The target is a DUF1905 domain-containing protein from Actinomycetota.

Target sequence: MDDYEFSAELWIWQARQEDGWTFLSVPDEVSEEIRAYAASRPPTGFGSVRVSVTIEDSTWQTSVFPGDSGRYALPIKKAVRRAQGIEAGDVATVRLRIIDS

Starting nanobody, numbered sequentially along the chain: EVQLQASGGGFVQPGGSLRLSCAASGSIFNIYVMGWFRQAPGKEREFVSAIFWTEPDLSYYADSVKGRFTISRDNSKNTVYLQMNSLRAEDTATYYCAPLRISRENDAVLYWGQGTQVTVSS

Computed backbone of the complex, before any changes:
């Protein structure tokens, strides 16, 4: 239904550690859709939105968090990065669906 | 406004253990990540560990503490813990907790809590 597909570069959160947290930034158009969804729901205590994410043949659930310049940040867990052979600096194609709760 | 209180420091022999606590009081709305940092005398403050409030599988450690330290949280108490095992002399430092933001371009630390002293010595 509300599947979004985009490509974005992976980046390492500023902690500068090898197994550090790797994120990608959700593009403006998709971020606006996520923000509109969040605004239509009762406020949560943390402002994050639960999503289902697919990169290639890896699908997992996580949350997106408000990040820089009005864009949400999506964490890419280590198991997915290893399975897909991707790392910070690479571009990944992402399919994202908001998990309505 | 959030107030952060780090506690649990002390003196311990090498190989010993300590558990630090960082209690948040006030509203934690829009605080997604809590981090631990440490500063030894004459050195710059360095990252130790971080955890998400809402994503229990999203924890992260500096290489120097991986396998020895474990970060955890108790959302019912708005508290983050740092379990420090197999302590070494080089772990001696003032430990600080801080709320972090997720940013590619900006400093991660929003503001600093007060620190707690950990001294590892025989």
């Amino acid at each position: 239904m509300d599947d979004y597909e985009f490509s974005a570069e992976l980046w390492i959160w500023q902690a500068r550690q090898e197994d550090g947290w790797t994120f990608l930034s959700v593009p403006d158009e998709v971020s606006e859709e996520i923000r509109a969804y969040a605004a239509s729901r009762p406020p949560t205590g943390f402002g994050s939105v639960r999503v289902s994410v697919t990169i290639e043949d890896s699908t997992w659930q996580t949350s997106v968090f408000p990040g820089d310049s009005g864009r949400y940040a999506l964490p890419i867990k280590k198991a997915v990065r290893r399975a897909q052979g991707i790392e910070a600096g690479d571009v990944a194609t992402v399919r994202l669906r908001i998990i309505d709760s | 406004e959030v107030q952060l209180q780090a506690s649990g420091g002390g003196f311990v022999q090498p190989g010993g253990s300590l558990r630090l606590s960082c209690a948040a009081s006030g509203s934690i709305f829009n605080i997604y990540v809590m981090g631990w940092f440490r500063q030894a005398p004459g050195k710059e403050r360095e990252f130790v560990s971080a955890i998400f409030w809402t994503e229990p599988d999203l924890s992260y450690y500096a290489d120097s503490v991986k396998g020895r330290f474990t970060i955890s949280r108790d959302n019912s108490k708005n508290t983050v813990y740092l379990q420090m095992n197999s302590l070494r002399a080089e772990d001696t430092a003032t430990y600080y907790c801080a709320p972090l933001r997720i940013s590619r371009e900006n400093d991660a630390v929003l503001y600093w809590g007060q620190g707690t002293q950990v001294t590892v010595s025989s």

All structures and binding effects here, however plausible, are computed rather than measured.

Problem: What does I102T do in the binder's CDR3?

Solution: It is predicted to be severely damaging. Ile102 rests against the target's Trp13, Phe23 and Phe65, whereas the threonine variant has no reliable pose. A smaller, polar side chain probably suits this aromatic patch poorly. The starting design remains the baseline.

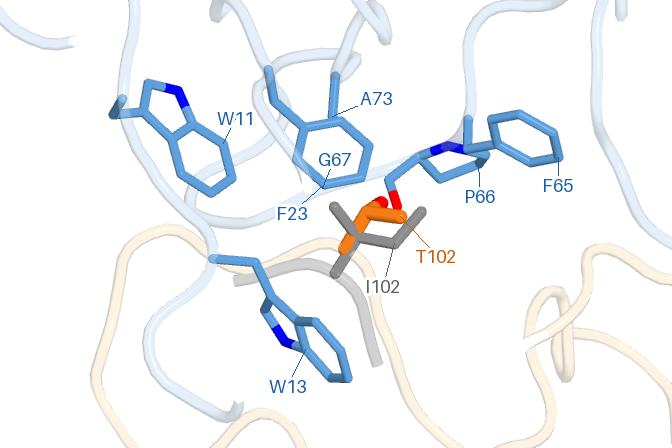
I102T near target Trp13, Phe23 and Phe65, with the old side chain gray, the new one orange and target residues blue. In every panel, a dashed line is a polar contact in that particular model; the discussion ignores those that don't recur across predictions.

Problem: How does D107F, also in CDR3, compare?

Solution: The modelled interaction gets weaker. Asp107 has no consistent partner, and phenylalanine reaches the target's Trp13 and Gln14. However, binder Val33, Arg101 and Ala108 all lose their hold on Trp13, so the new ring may displace more than it adds. The baseline stays.

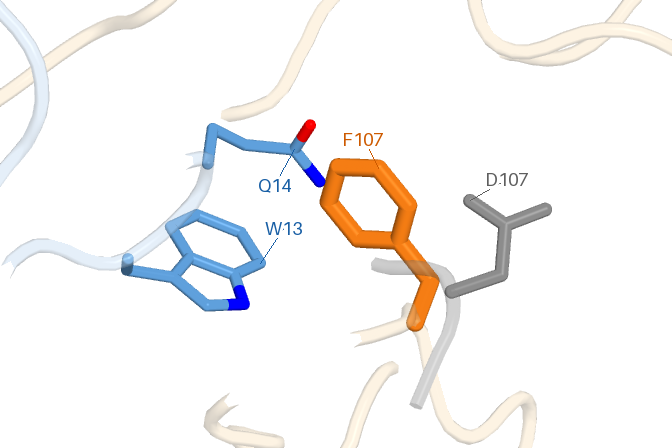
D107F beside target Trp13 and Gln14.

Problem: What follows from E105H, D107M and A108Y together in CDR3?

Solution: The combination is computed to be unfavorable and is dropped. Position 105 loses its faint touch on target Asp68. Met107 gains target Trp13, while Tyr108 leaves that ring and only grazes Asp68. Binder Tyr60 and Asn106 also pick up Trp13, but Val33, Leu100 and Arg101 lose it, a reshuffle that no single mutation can be blamed for.

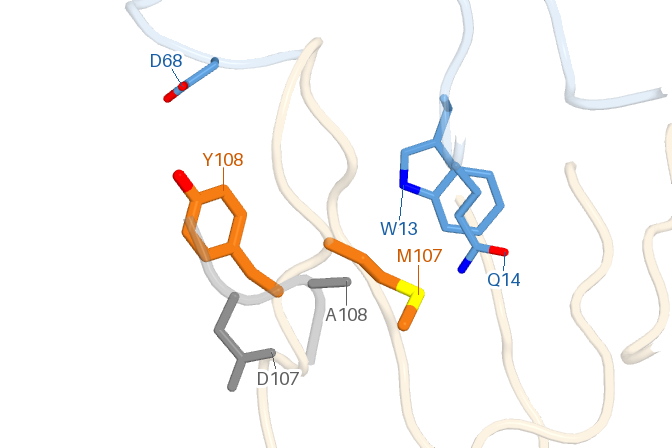
A108Y and D107M near target Trp13, Gln14 and Asp68, with the old binder laid onto the new pose.

Problem: How does the binder fare with F29W in CDR1 plus L100V and R101I in CDR3?

Solution: It is far less likely to bind, by the model. In the baseline, which is kept, Phe29 skims the target's Thr44 to Phe46, Leu100 leans on target Trp13, and Arg101 hydrogen-bonds to that tryptophan through its backbone. The variant yields no dependable pose, leaving the cause unresolved.

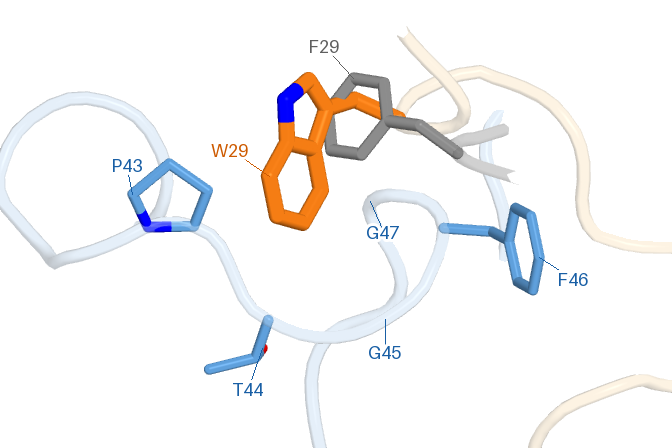
F29W by the target loop from Pro43 to Gly47.

Problem: What if F29W is combined with E55W in CDR2 and R104F in CDR3?

Solution: This set is predicted to impair binding greatly and is discarded. Binder Glu55 forms a salt bridge with target Arg50 and hydrogen-bonds to target Ser63, while binder Arg104 pairs with target Glu9. Aromatic rings cannot replace those charge pairs, a plausible cost, though no trustworthy pose emerges and the mutations cannot be separated.

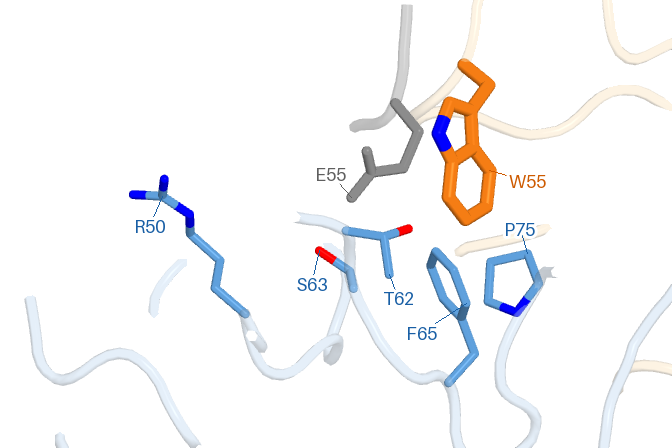
E55W near target Arg50, Ser63 and Phe65.

Problem: What is the effect of I102L in CDR3?

Solution: The modelled interaction weakens, so Ile102 stays. Leucine matches isoleucine in size and hydrophobicity, yet the variant cannot be placed with confidence. The patch formed by target Trp13, Phe23 and Phe65 apparently cares about branching as well as greasiness.

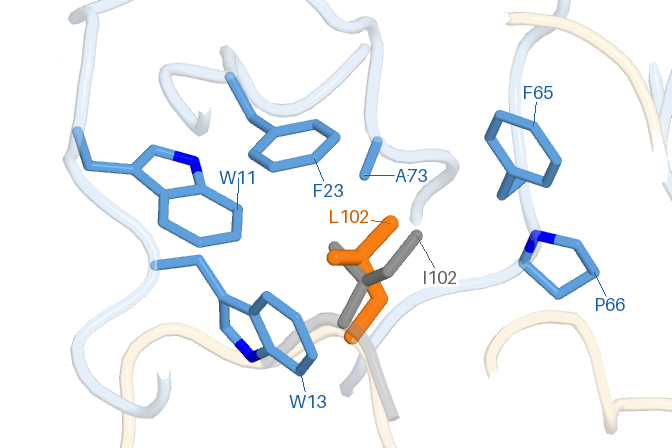
I102L near target Trp13, Phe23 and Phe65.

Problem: How do F29R, Y32W and V33S act together in CDR1?

Solution: They are predicted to be damaging and are not kept. Arg29, like phenylalanine, only brushes the target's loop. Trp32 retains tyrosine's contact with target Phe65 and Pro66 but loses Phe46 and Gly47. Ser33 gives up valine's contact with target Trp13 and merely grazes Trp21. Reduced nonpolar contact may explain the result.

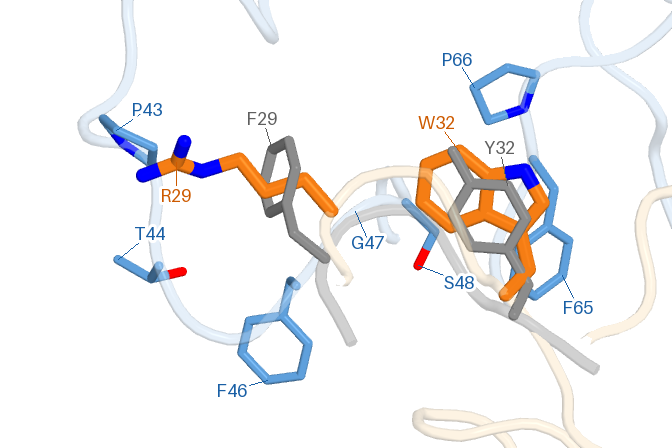
Y32W and F29R near target Pro43, Phe46, Gly47, Phe65 and Pro66.

Problem: What comes of I31G in CDR1, F52A in CDR2 and A108G in CDR3?

Solution: The trio is predicted to be advantageous and enters the baseline. Ile31 scarcely meets target Phe46, whereas Gly31 makes a backbone-to-backbone hydrogen bond with target Ser48. Ala52 keeps target Trp21 and Phe65 but loses Phe23, and Gly108 lets go of target Trp13. Binder Val33 and Thr54 shift onto target Phe65, and Ile102 gains target Trp11. Smaller side chains may let the loops settle closer, though no mutation earns the credit alone.

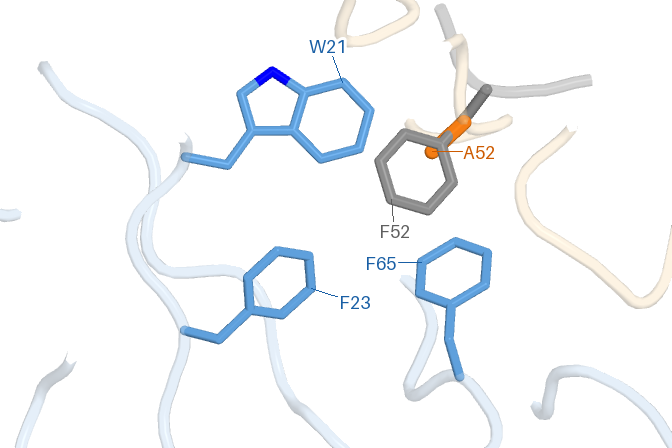
F52A beside target Trp21, Phe23 and Phe65.

Problem: What happens with S27D and Y32Q in CDR1 and S103L in CDR3?

Solution: The model makes this variant less likely to bind, and the baseline holds. Asp27 loses serine's marginal contact with target Thr44. Gln32 meets target Phe65 and hydrogen-bonds to the backbone of Pro66, but abandons Phe46 and Gly47. Leu103 gains a backbone bond to target Trp13 and lies against Asp68 without serine's hydrogen bond. Binder Gly31 also loses its bond to target Ser48, so the losses presumably outweigh the gains.

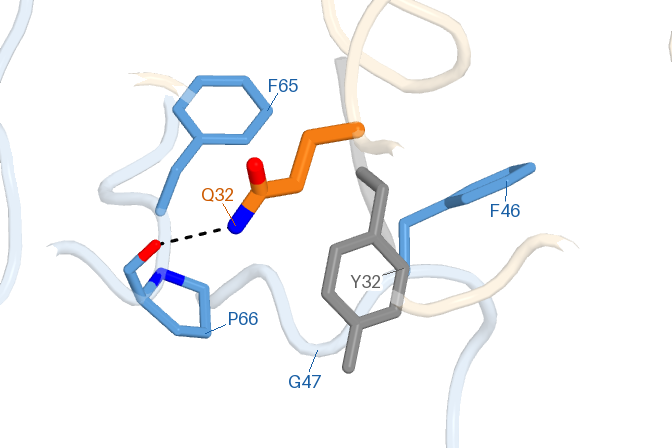
Y32Q near target Phe46, Gly47, Phe65 and Pro66.

Problem: Where do A50L in CDR2 and I102H and E105W in CDR3 lead?

Solution: They are computed to be highly unfavorable and are set aside. In the baseline, Ala50 touches target Trp13, Ile102 nestles among target Trp11, Trp13, Phe23 and Ala73, and Glu105 grazes target Asp68. No credible pose results. Losing Ile102 is a suspect given earlier rounds, but it is not isolated here.

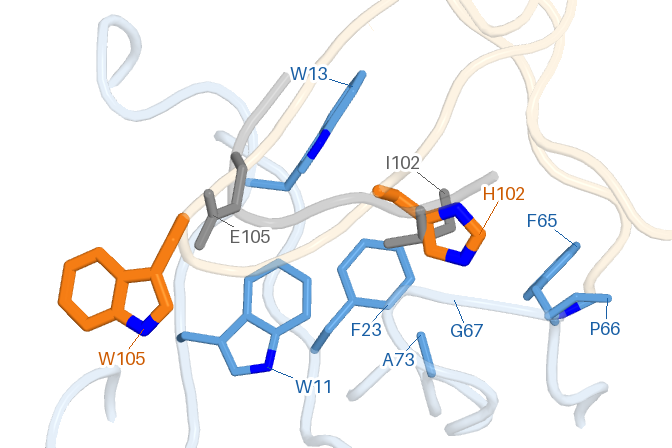
I102H and E105W near target Trp11, Trp13, Phe23 and Ala73.

Problem: What does S27R do on its own in CDR1?

Solution: It is predicted to be tolerated, with essentially no change. A glancing contact with target Thr44 gives way to one with Phe46, and binder Phe47 gains target Gln14. Position 27 seems peripheral, and the baseline keeps serine.

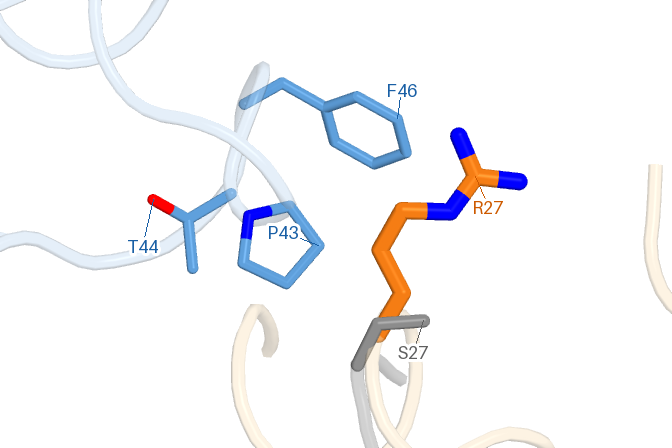
S27R near target Pro43, Thr44 and Phe46.

Problem: How does R104G in CDR3 turn out?

Solution: It is predicted to impair binding. Glycine preserves the backbone hydrogen bond to target Asp68, but loses arginine's salt bridge with target Glu9 and its contact with Trp11. The long, positive side chain appears to serve both neighbors, and it is retained.

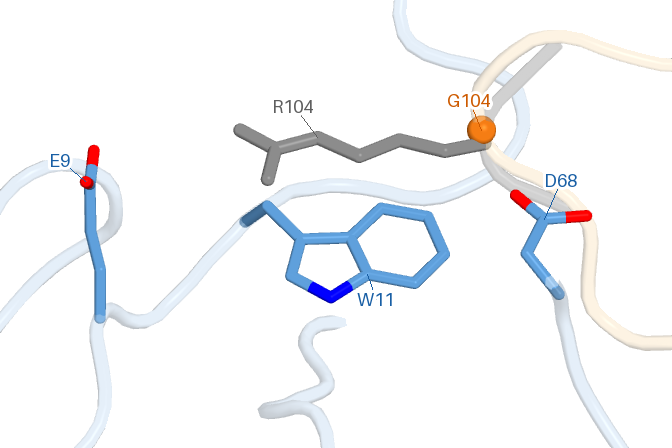
R104G beside target Glu9, Trp11 and Asp68.

Problem: What does T54N bring about in CDR2?

Solution: The modelled interaction gets stronger, and Asn54 joins the baseline. Threonine rests on target Phe65, whereas asparagine hydrogen-bonds to target Arg50 and to both the side chain and backbone of Ser63. An amide can donate and accept hydrogen bonds, which likely suits this polar spot. Binder Phe29 also gains target Phe46, although Gly31 loses its bond to target Ser48.

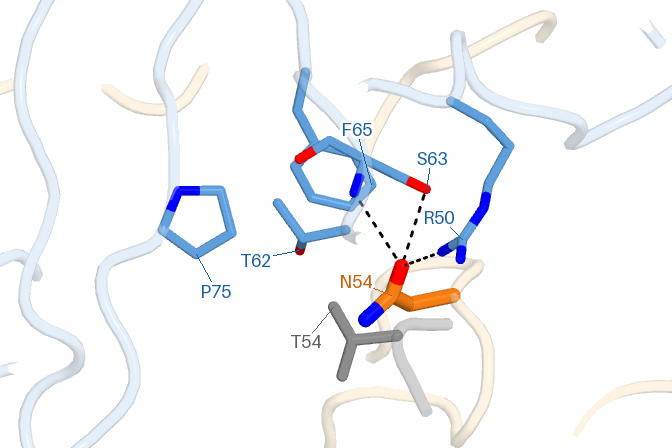
T54N near target Arg50, Ser63 and Phe65.

Problem: What is the result of A50H in CDR2?

Solution: It is computed to be strongly unfavorable, so alanine stays. Histidine keeps target Trp13, reaches Trp21 and hydrogen-bonds to Arg16. Yet binder Phe47 loses target Trp13 and Gln14, and binder Phe29 loses target Phe46. The larger side chain probably disturbs the surrounding fit.

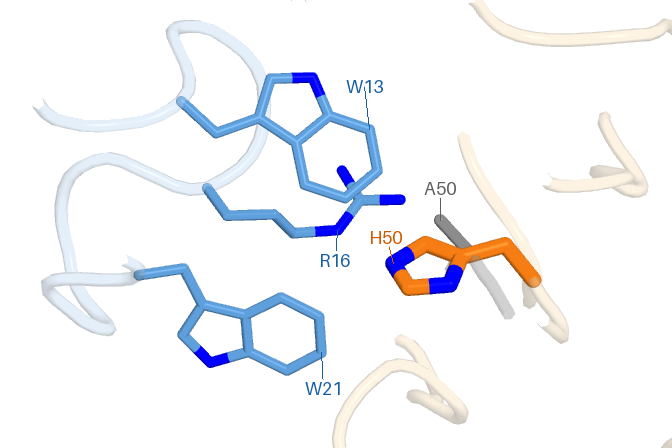
A50H among target Trp13, Arg16 and Trp21.

Problem: How does F29H in CDR1 affect the complex?

Solution: By the model, binding becomes much less likely. Phe29 lies against target Phe46, while the more polar histidine meets Thr44 instead. Binder Glu55 regains its salt bridge with target Arg50, but Ala52 loses target Trp21 and Asn54 loses the backbone of target Ser63. The aromatic pairing may help steady the whole pose, and Phe29 is kept.

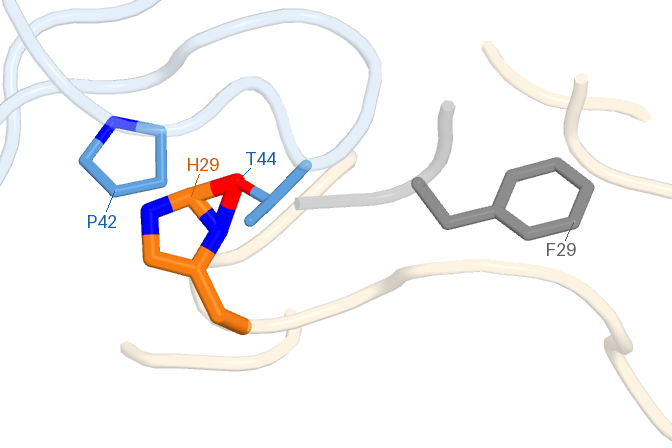
F29H near target Pro42 and Thr44, with the old binder laid onto the new pose.

Problem: What does I102W do in CDR3?

Solution: It is predicted to be very damaging and is not adopted. Tryptophan keeps most of isoleucine's contacts, trading target Trp11 for Phe65. Elsewhere, binder Asn30 gains the target's loop, but Tyr32 loses target Pro66 and Ala50 loses target Trp13. The bulky ring may fit the site only by shifting its neighbors.

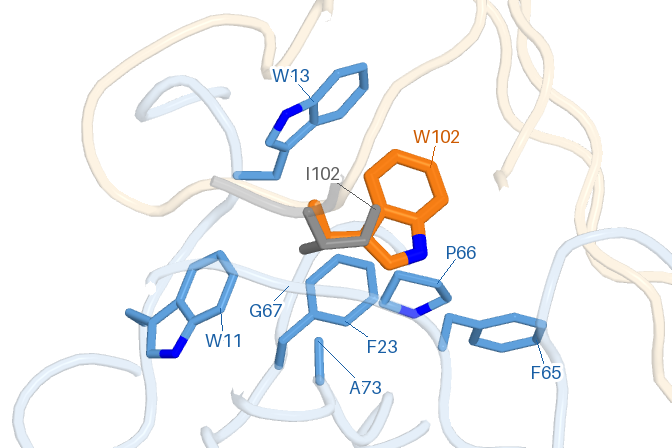
I102W among target Trp11, Trp13, Phe23, Phe65 and Ala73.

The best design overall carries I31G, F52A, T54N and A108G. It is predicted to bind far better than the start, with moderate confidence in its interface.

Final sequence: EVQLQASGGGFVQPGGSLRLSCAASGSIFNGYVMGWFRQAPGKEREFVSAIAWNEPDLSYYADSVKGRFTISRDNSKNTVYLQMNSLRAEDTATYYCAPLRISRENDGVLYWGQGTQVTVSS

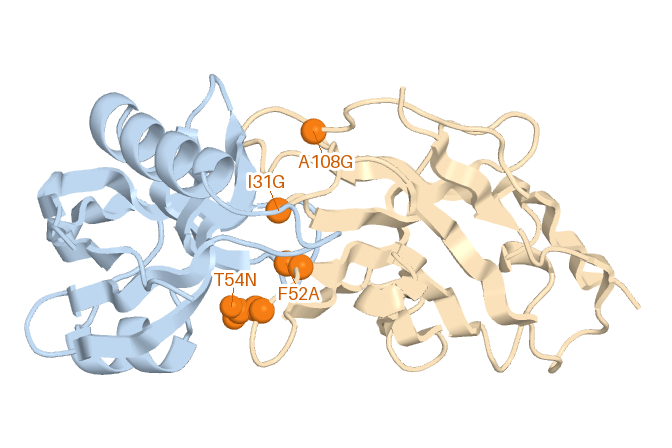
The final complex, with the target pale blue, the binder pale orange and side chains that differ from the start as orange spheres.

The predictions favor a binder that fits closely around the target's aromatic residues. At binder position 102, isoleucine suits the site formed by target Trp11, Trp13 and Phe23 better than threonine, leucine or tryptophan. Phenylalanine is preferred over histidine at 29, against target Phe46, and a small alanine over histidine at 50, beside target Trp13. Gly31, Ala52 and Gly108 are favored as a group. Binder Tyr32, Leu58 and Tyr60 add contact with target Pro66, Phe65 and Trp21, respectively, though none is tested alone.

At the polar sites, the predictions favor an amide at binder position 54 for target Arg50 and Ser63, and arginine at 104 for target Glu9 and Trp11. They argue against removing that arginine or crowding target Trp13 from binder positions 50 and 107, where new contacts come at the expense of existing ones.